A helical minibinder against a Sulfuricurvum ankyrin

The starting design is a 90-residue minibinder that lays its third helix along a largely nonpolar face of an ankyrin protein from Sulfuricurvum, while its second helix meets the neighbouring loops. All structures and binding outcomes here are computed predictions, not measurements.

Target sequence: MRLYKEIGMITIQIFYKFTLIKFKLIRRYIRNGYFNAIKSHNNLKLKRILKLYPQVIKSKNALGLTGLMQAVASRNYDAITLLLQSGIDPNVMDQDGWTAKAWAILMNDHKSLKRLSQISVLTYSLDNKVCGMAIVGIGTILSDKTLPNKLP

Starting binder: MSEERRERRRRLRREIERLYRRVKRAMRERRDNLPSDEYARIEREIDSTYERAMEALEEDPDDPLVEAYMMRLIALLAYANQEADRRERQ

Residues below belong to the binder unless assigned to the target. P64, L65, A68, M71, A75 and A78 form a nonpolar stripe along helix 3. R72 rests against target W98 and W103 and forms salt bridges with target D94 and D96, while R52 hydrogen-bonds to target Q95. Each variant is compared with its parent, the best design so far.

Grafting E45->Q, E55->W and L76->K onto the starting design loosens its predicted grip. Q45 removes a negative charge beside target D96, but gives up a hydrogen bond to target N128 and contact with target V130. W55 spreads from target L63 to A62, and K76, like the leucine, only grazes target V130 and A134. The lost bond or the new charge near nonpolar residues may be responsible. The parent stays.

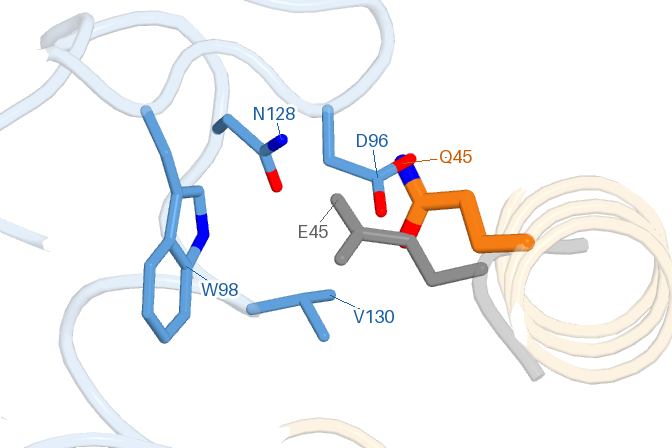
E45->Q beside target D96, W98, N128 and V130, with the old side chain gray, the new one orange and the target blue. Throughout, dashed lines are the polar contacts of just the one model drawn; the text counts only contacts that most of the models share.

Carrying E55->Q, M70->Q and L76->T, the binder is predicted to bind more strongly. Q55 keeps its contact with target L63 and adds a hydrogen bond to the backbone of target A62, a plausible source of the gain. Q70 makes no lasting contact, T76 brushes target M133, and E45 no longer crowds the like charge of target D96. All three replacements enter the new parent.

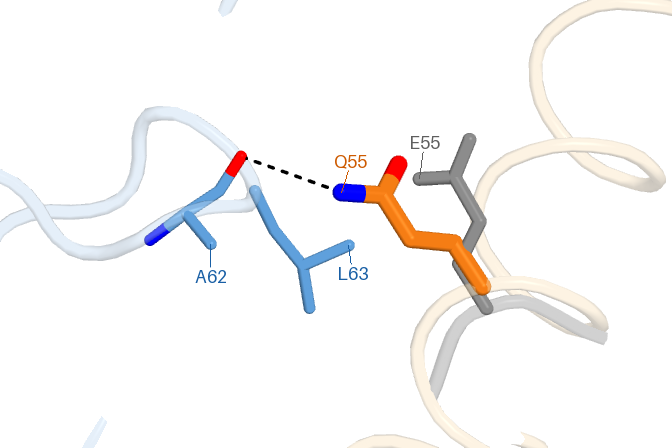
E55->Q with target A62 and L63.

The pair L65->F and A68->L seems to help predicted binding. The leucine at 65 touched target L63, L65, Q70 and A73; the ring gives up the first of these and adds target M69 and W103. L68 extends beyond the alanine's contact with target W103 to reach target A73 and M107. Both larger side chains probably fill this nonpolar patch more completely, and both are carried forward.

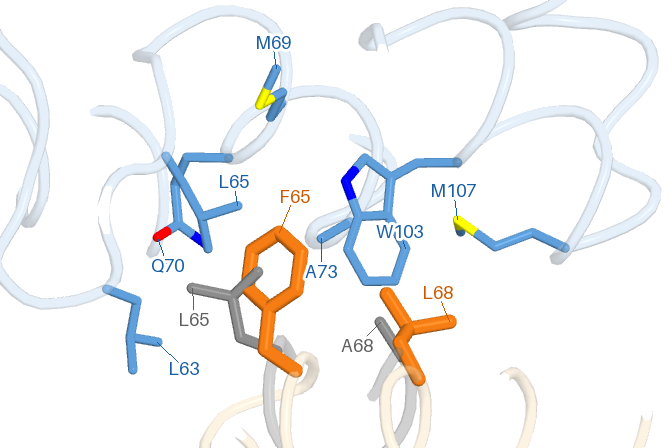
L65->F and A68->L among target L63, L65, M69, Q70, A73, W103 and M107.

Under I42->L and F65->Y, predicted affinity falls sharply, and the binder cannot be placed reliably. In the parent, I42 touches target K129 and F65 sits in the nonpolar patch. A hydroxyl may be costly to bury there, though the reshaped side chain at 42 could contribute. Neither is kept.

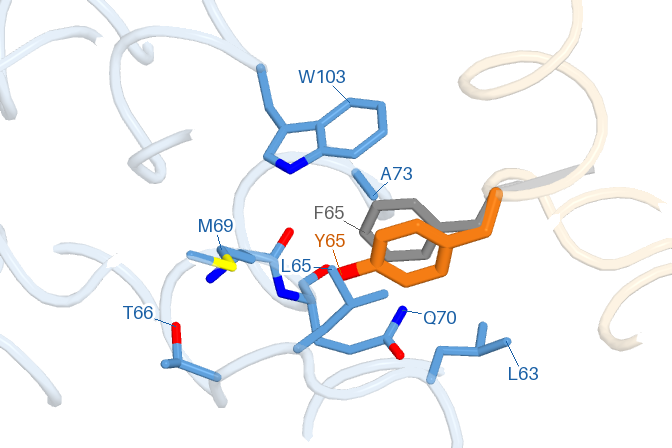
F65->Y overlaid on the parent's pose, near target M69, Q70, A73 and W103.

On this prediction, A75->M with Q82->N would make binding weaker. The alanine lies close against target A134, G137 and I138; methionine keeps I138 and reaches target L106 but loses the other two, and A78 also leaves target G137. This suggests that bulk holds the helices apart. The shorter N82 also drops the hydrogen bond to target T140. The parent is retained.

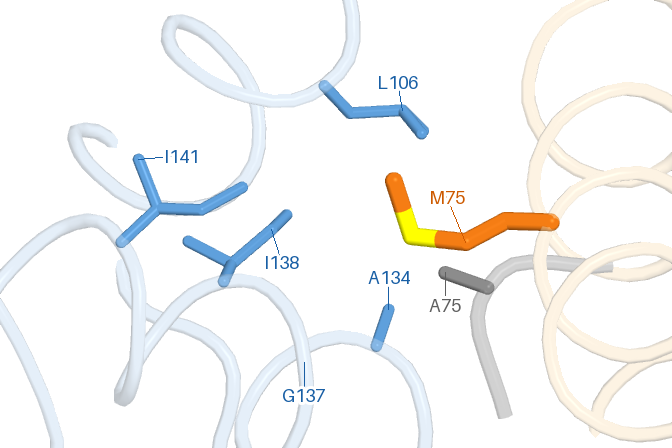
A75->M with target L106, A134, G137, I138 and I141.

For R52->A, L68->D and Y79->I, the predicted consequence is a large loss, with no dependable binding arrangement. Alanine cannot make the hydrogen bond from R52 to target Q95, aspartate brings charge to where L68 meets target W103 and M107, and isoleucine replaces a ring lying on target M133 and V136. Any of these could suffice, and the variant is set aside.

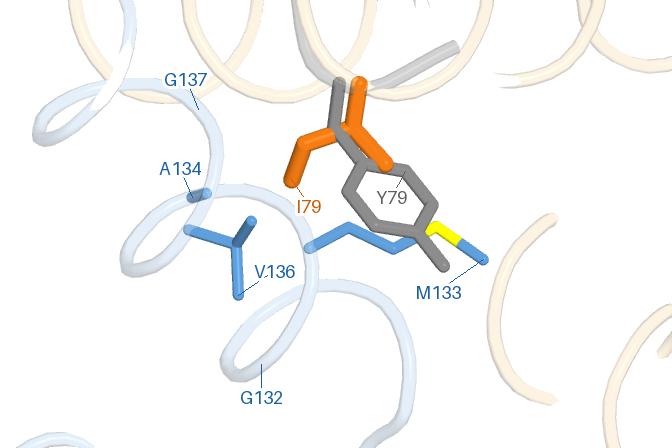
Y79->I overlaid on the parent's pose, near target M133, V136 and G137.

Introducing R52->D and F65->M greatly loosens the modelled grip and leaves the binder's position uncertain. Aspartate would put a negative charge near target D96, in place of the arginine bonded to target Q95. Methionine stays nonpolar but lacks the flat ring that meets target W103. Their effects cannot be separated, and both are dropped.

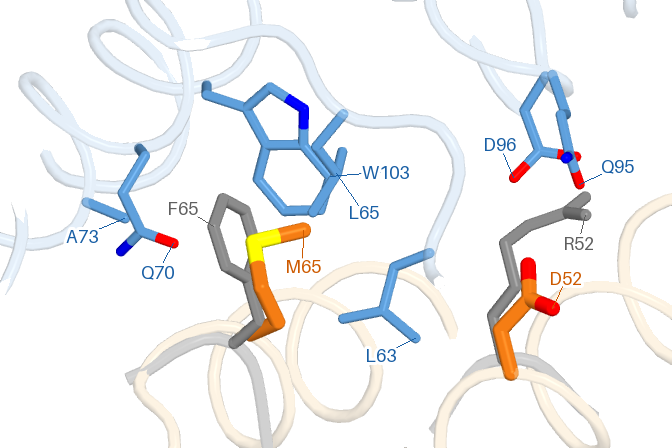
F65->M and R52->D overlaid on the parent's pose, near target A73, Q95, D96 and W103.

With Y50->F, R52->D and Y79->W, the binder is expected to be far weaker, and no trustworthy complex emerges. Y50 has no persistent target contact, and tryptophan may be too broad for the place Y79 takes on target M133 and V136. The charge reversal at 52, shared with the previous variant, is a likely culprit. The parent stands.

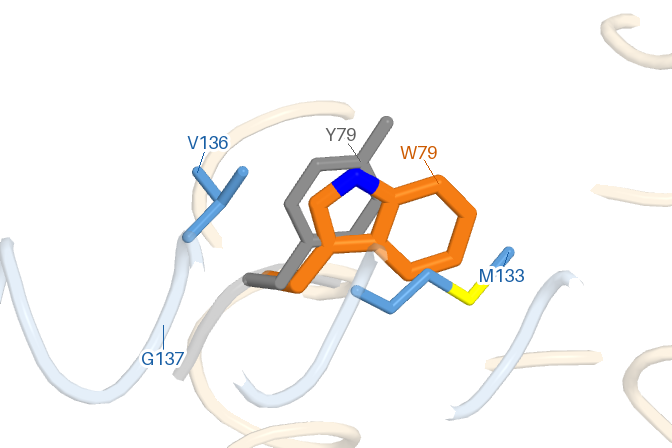
Y79->W overlaid on the parent's pose, near target M133, V136 and G137.

Combining P64->G, T76->D and Q82->N appears to hurt predicted binding badly. Glycine loses the proline's contact with target A73 and may loosen the start of helix 3. D76 trades the threonine's contact with target M133 for a glancing one with target A134, N82 again misses target T140, and D63 loses its salt bridge to target K39. Both ends of the helix thus lose anchors, and nothing is kept.

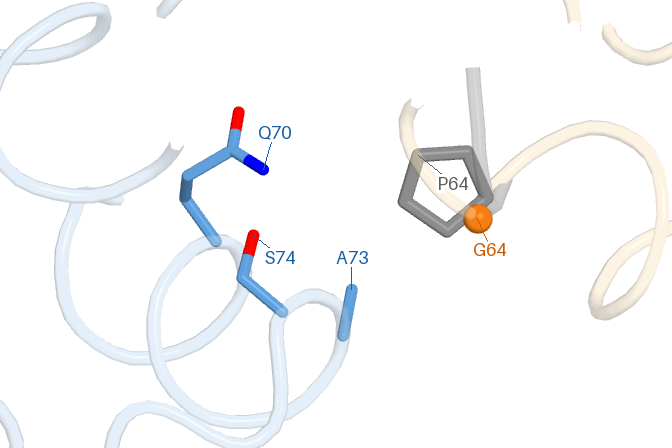
P64->G beside target Q70, A73 and S74.

Under R52->H and R72->G, computed affinity drops steeply, with no well-defined placement. Glycine erases both the salt bridges to target D94 and D96 and the contact with target W98 and W103, and it tends to destabilize helices. Histidine may be too short to reach target Q95. Both arginines remain in the parent.

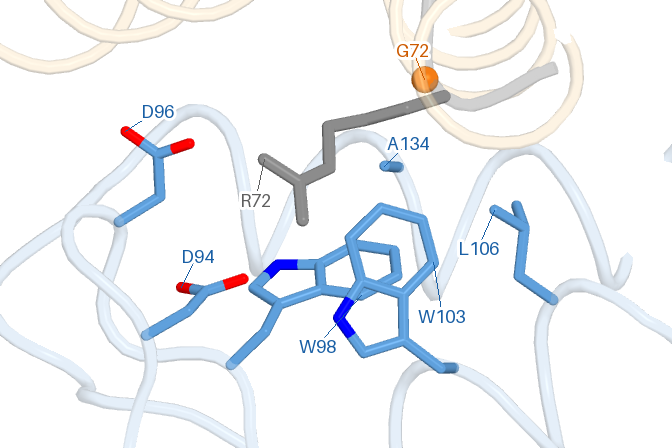
R72->G overlaid on the parent's pose, near target D94, D96, W98 and W103.

I46->V with R52->E would, by prediction, make binding much weaker, again without a reliable arrangement. I46 only skims target V130, so suspicion falls mainly on the glutamate, which replaces the partner of target Q95 and could repel target D96. The variant is discarded.

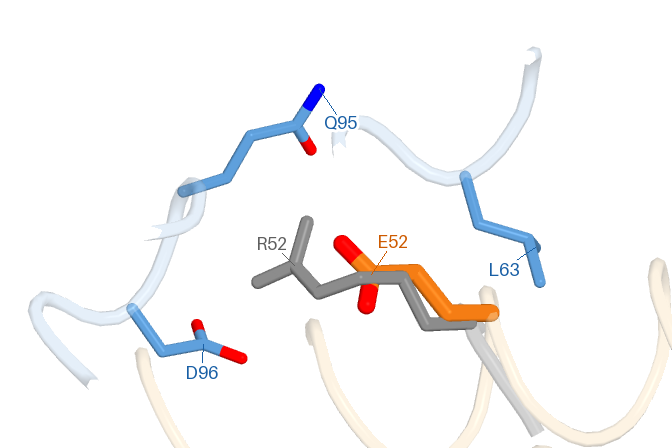
R52->E overlaid on the parent's pose, near target L63, Q95 and D96.

The modelled result of F65->Y and L68->M is a large loss. M68 touches the same target residues as the leucine. Y65 hydrogen-bonds to the backbone of target M69 and Q70 and touches target L63, but no longer rests on target W103. The new bonds apparently do not repay the altered nonpolar fit, and the parent is unchanged.

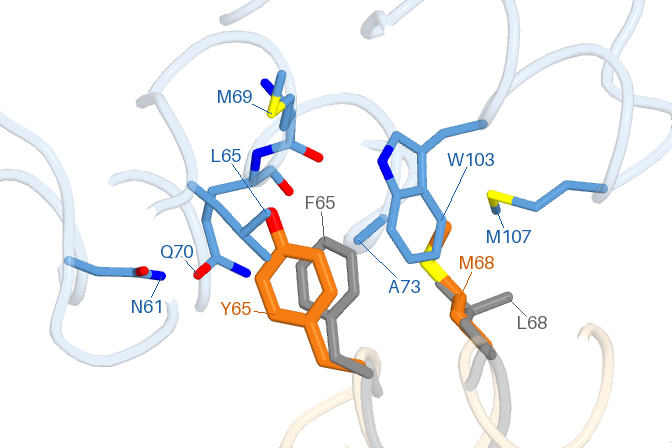
F65->Y and L68->M among target L65, M69, Q70, A73, W103 and M107.

Grafting on E38->Y and L68->I markedly loosens the predicted grip. Position 38 moves its contact from target K129 to M133, while I68 still meets target A73, W103 and M107. Farther along, A75 leaves target A134 and A78 leaves target G137. Either the new ring or the isoleucine's branch near the backbone may unseat helix 3. Neither is retained.

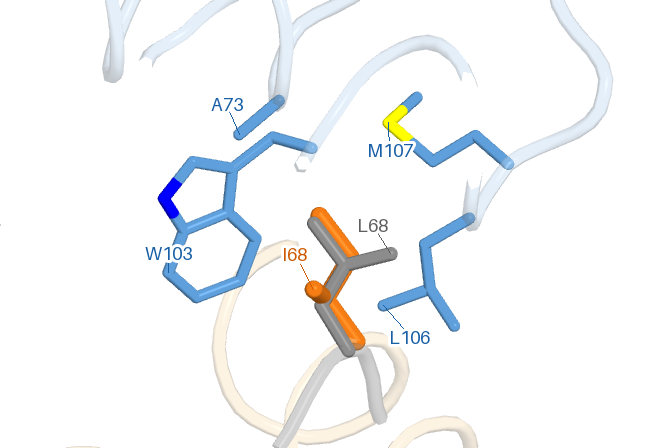
L68->I with target A73, W103, L106 and M107.

Carrying E45->D and F65->Y, the binder is predicted to be far weaker and has no settled position. E45 lies against target V130 and hydrogen-bonds to its backbone, which the shorter aspartate may not reach. Tyrosine at 65 has now accompanied a large predicted loss with three different partners, making its hydroxyl a strong suspect. The parent stays.

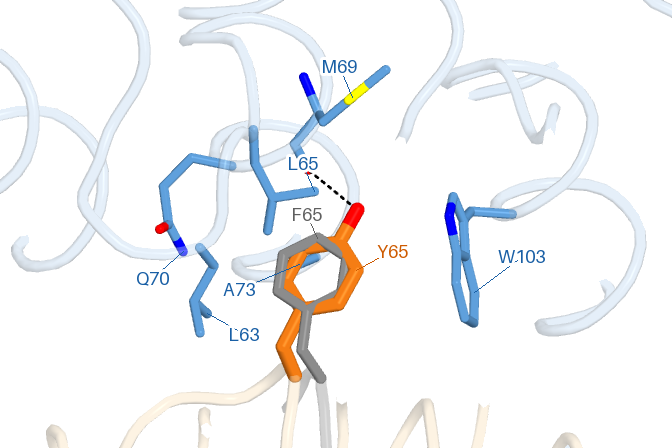
F65->Y overlaid on the parent's pose, near target L65, M69, Q70, A73 and W103.

Together, I74->M and T76->V seem to hurt greatly in the prediction. M74 loses the isoleucine's light touch on target I141, while V76 meets target M133 as threonine did. These small local differences hardly explain the result, but A75, A78 and Y79 lose contact with target A134, I141 and M133 respectively, suggesting a shifted helix. Both replacements are dropped.

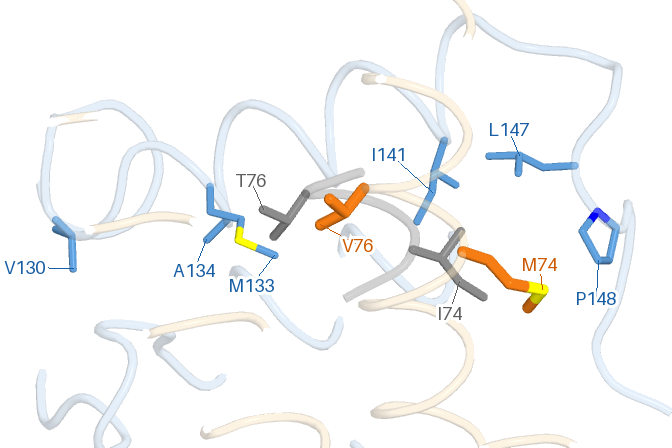
T76->V and I74->M near target V130, M133, A134 and I141.

Under E67->L and M71->L, predicted affinity rises. Position 67 makes no lasting target contact before or after. L71 keeps the methionine's contact with target L106 and adds target I138, so its branched tip probably fits between them better. R52 now also leans on target Q95 and E59 on target A62, although R72 loses its salt bridge to target D94. This variant becomes the parent.

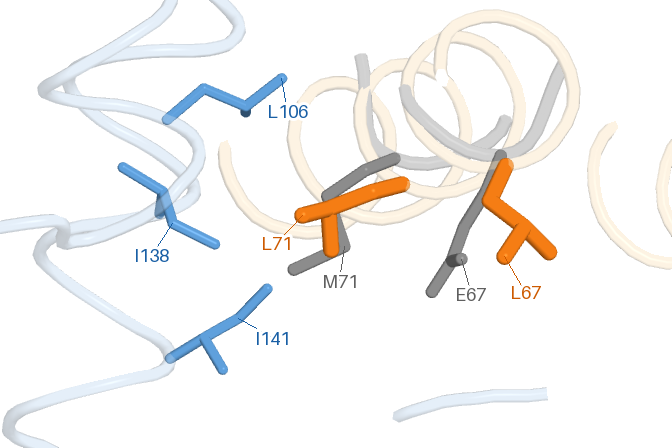
M71->L and E67->L with target L106, I138 and I141.

On this prediction, Q55->L, R72->N and Y79->M would make binding far weaker, leaving no credible placement. Leucine cannot hydrogen-bond to the backbone of target A62. Asparagine lacks the charge and length with which R72 engages target D96 and W98, and methionine removes the ring from target M133 and V136. None is adopted.

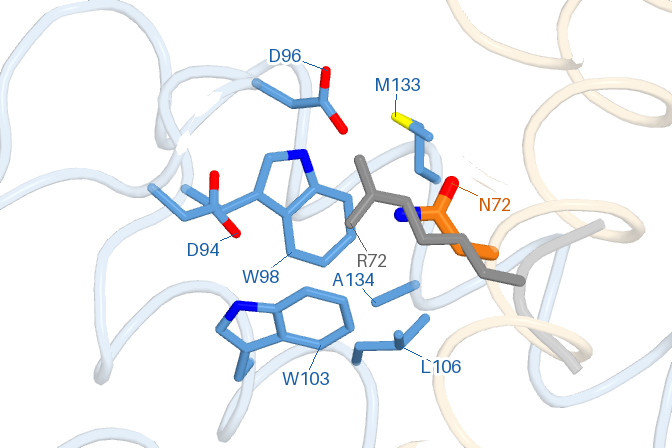
R72->N overlaid on the parent's pose, near target D94, D96, W98 and W103.

The best design overall therefore carries E55->Q, L65->F, E67->L, A68->L, M70->Q, M71->L and T at 76 from L76->T. It is predicted to bind far better than the starting design, with a confidently modelled interface.

Final binder: MSEERRERRRRLRREIERLYRRVKRAMRERRDNLPSDEYARIEREIDSTYERAMQALEEDPDDPFVLLYQLRLIATLAYANQEADRRERQ

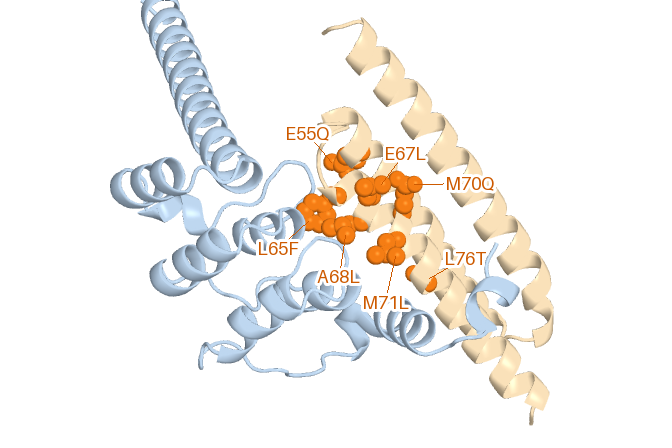
The final complex, with the target pale blue, the binder pale orange and side chains that differ from the start as orange spheres.

The predictions favor a closely fitted nonpolar stripe on helix 3, although no replacement was tested alone. They favor phenylalanine at 65 and leucine at 68 around target A73 and W103, leucine at 71 against target L106 and I138, and small alanines at 75 and 78 where the target helix comes close. P64, I74 and Y79 support this stripe.

Around it, they favor long polar side chains: arginines at 52 and 72 by target Q95 and D96, glutamine at 55 for the backbone of target A62, glutamine at 82 for target T140, and aspartates at 60 and 63 for target K39. They argue against replacing either arginine, adding a hydroxyl at 65 or bulk at 75, shortening 82, and placing charge at 68 or 76.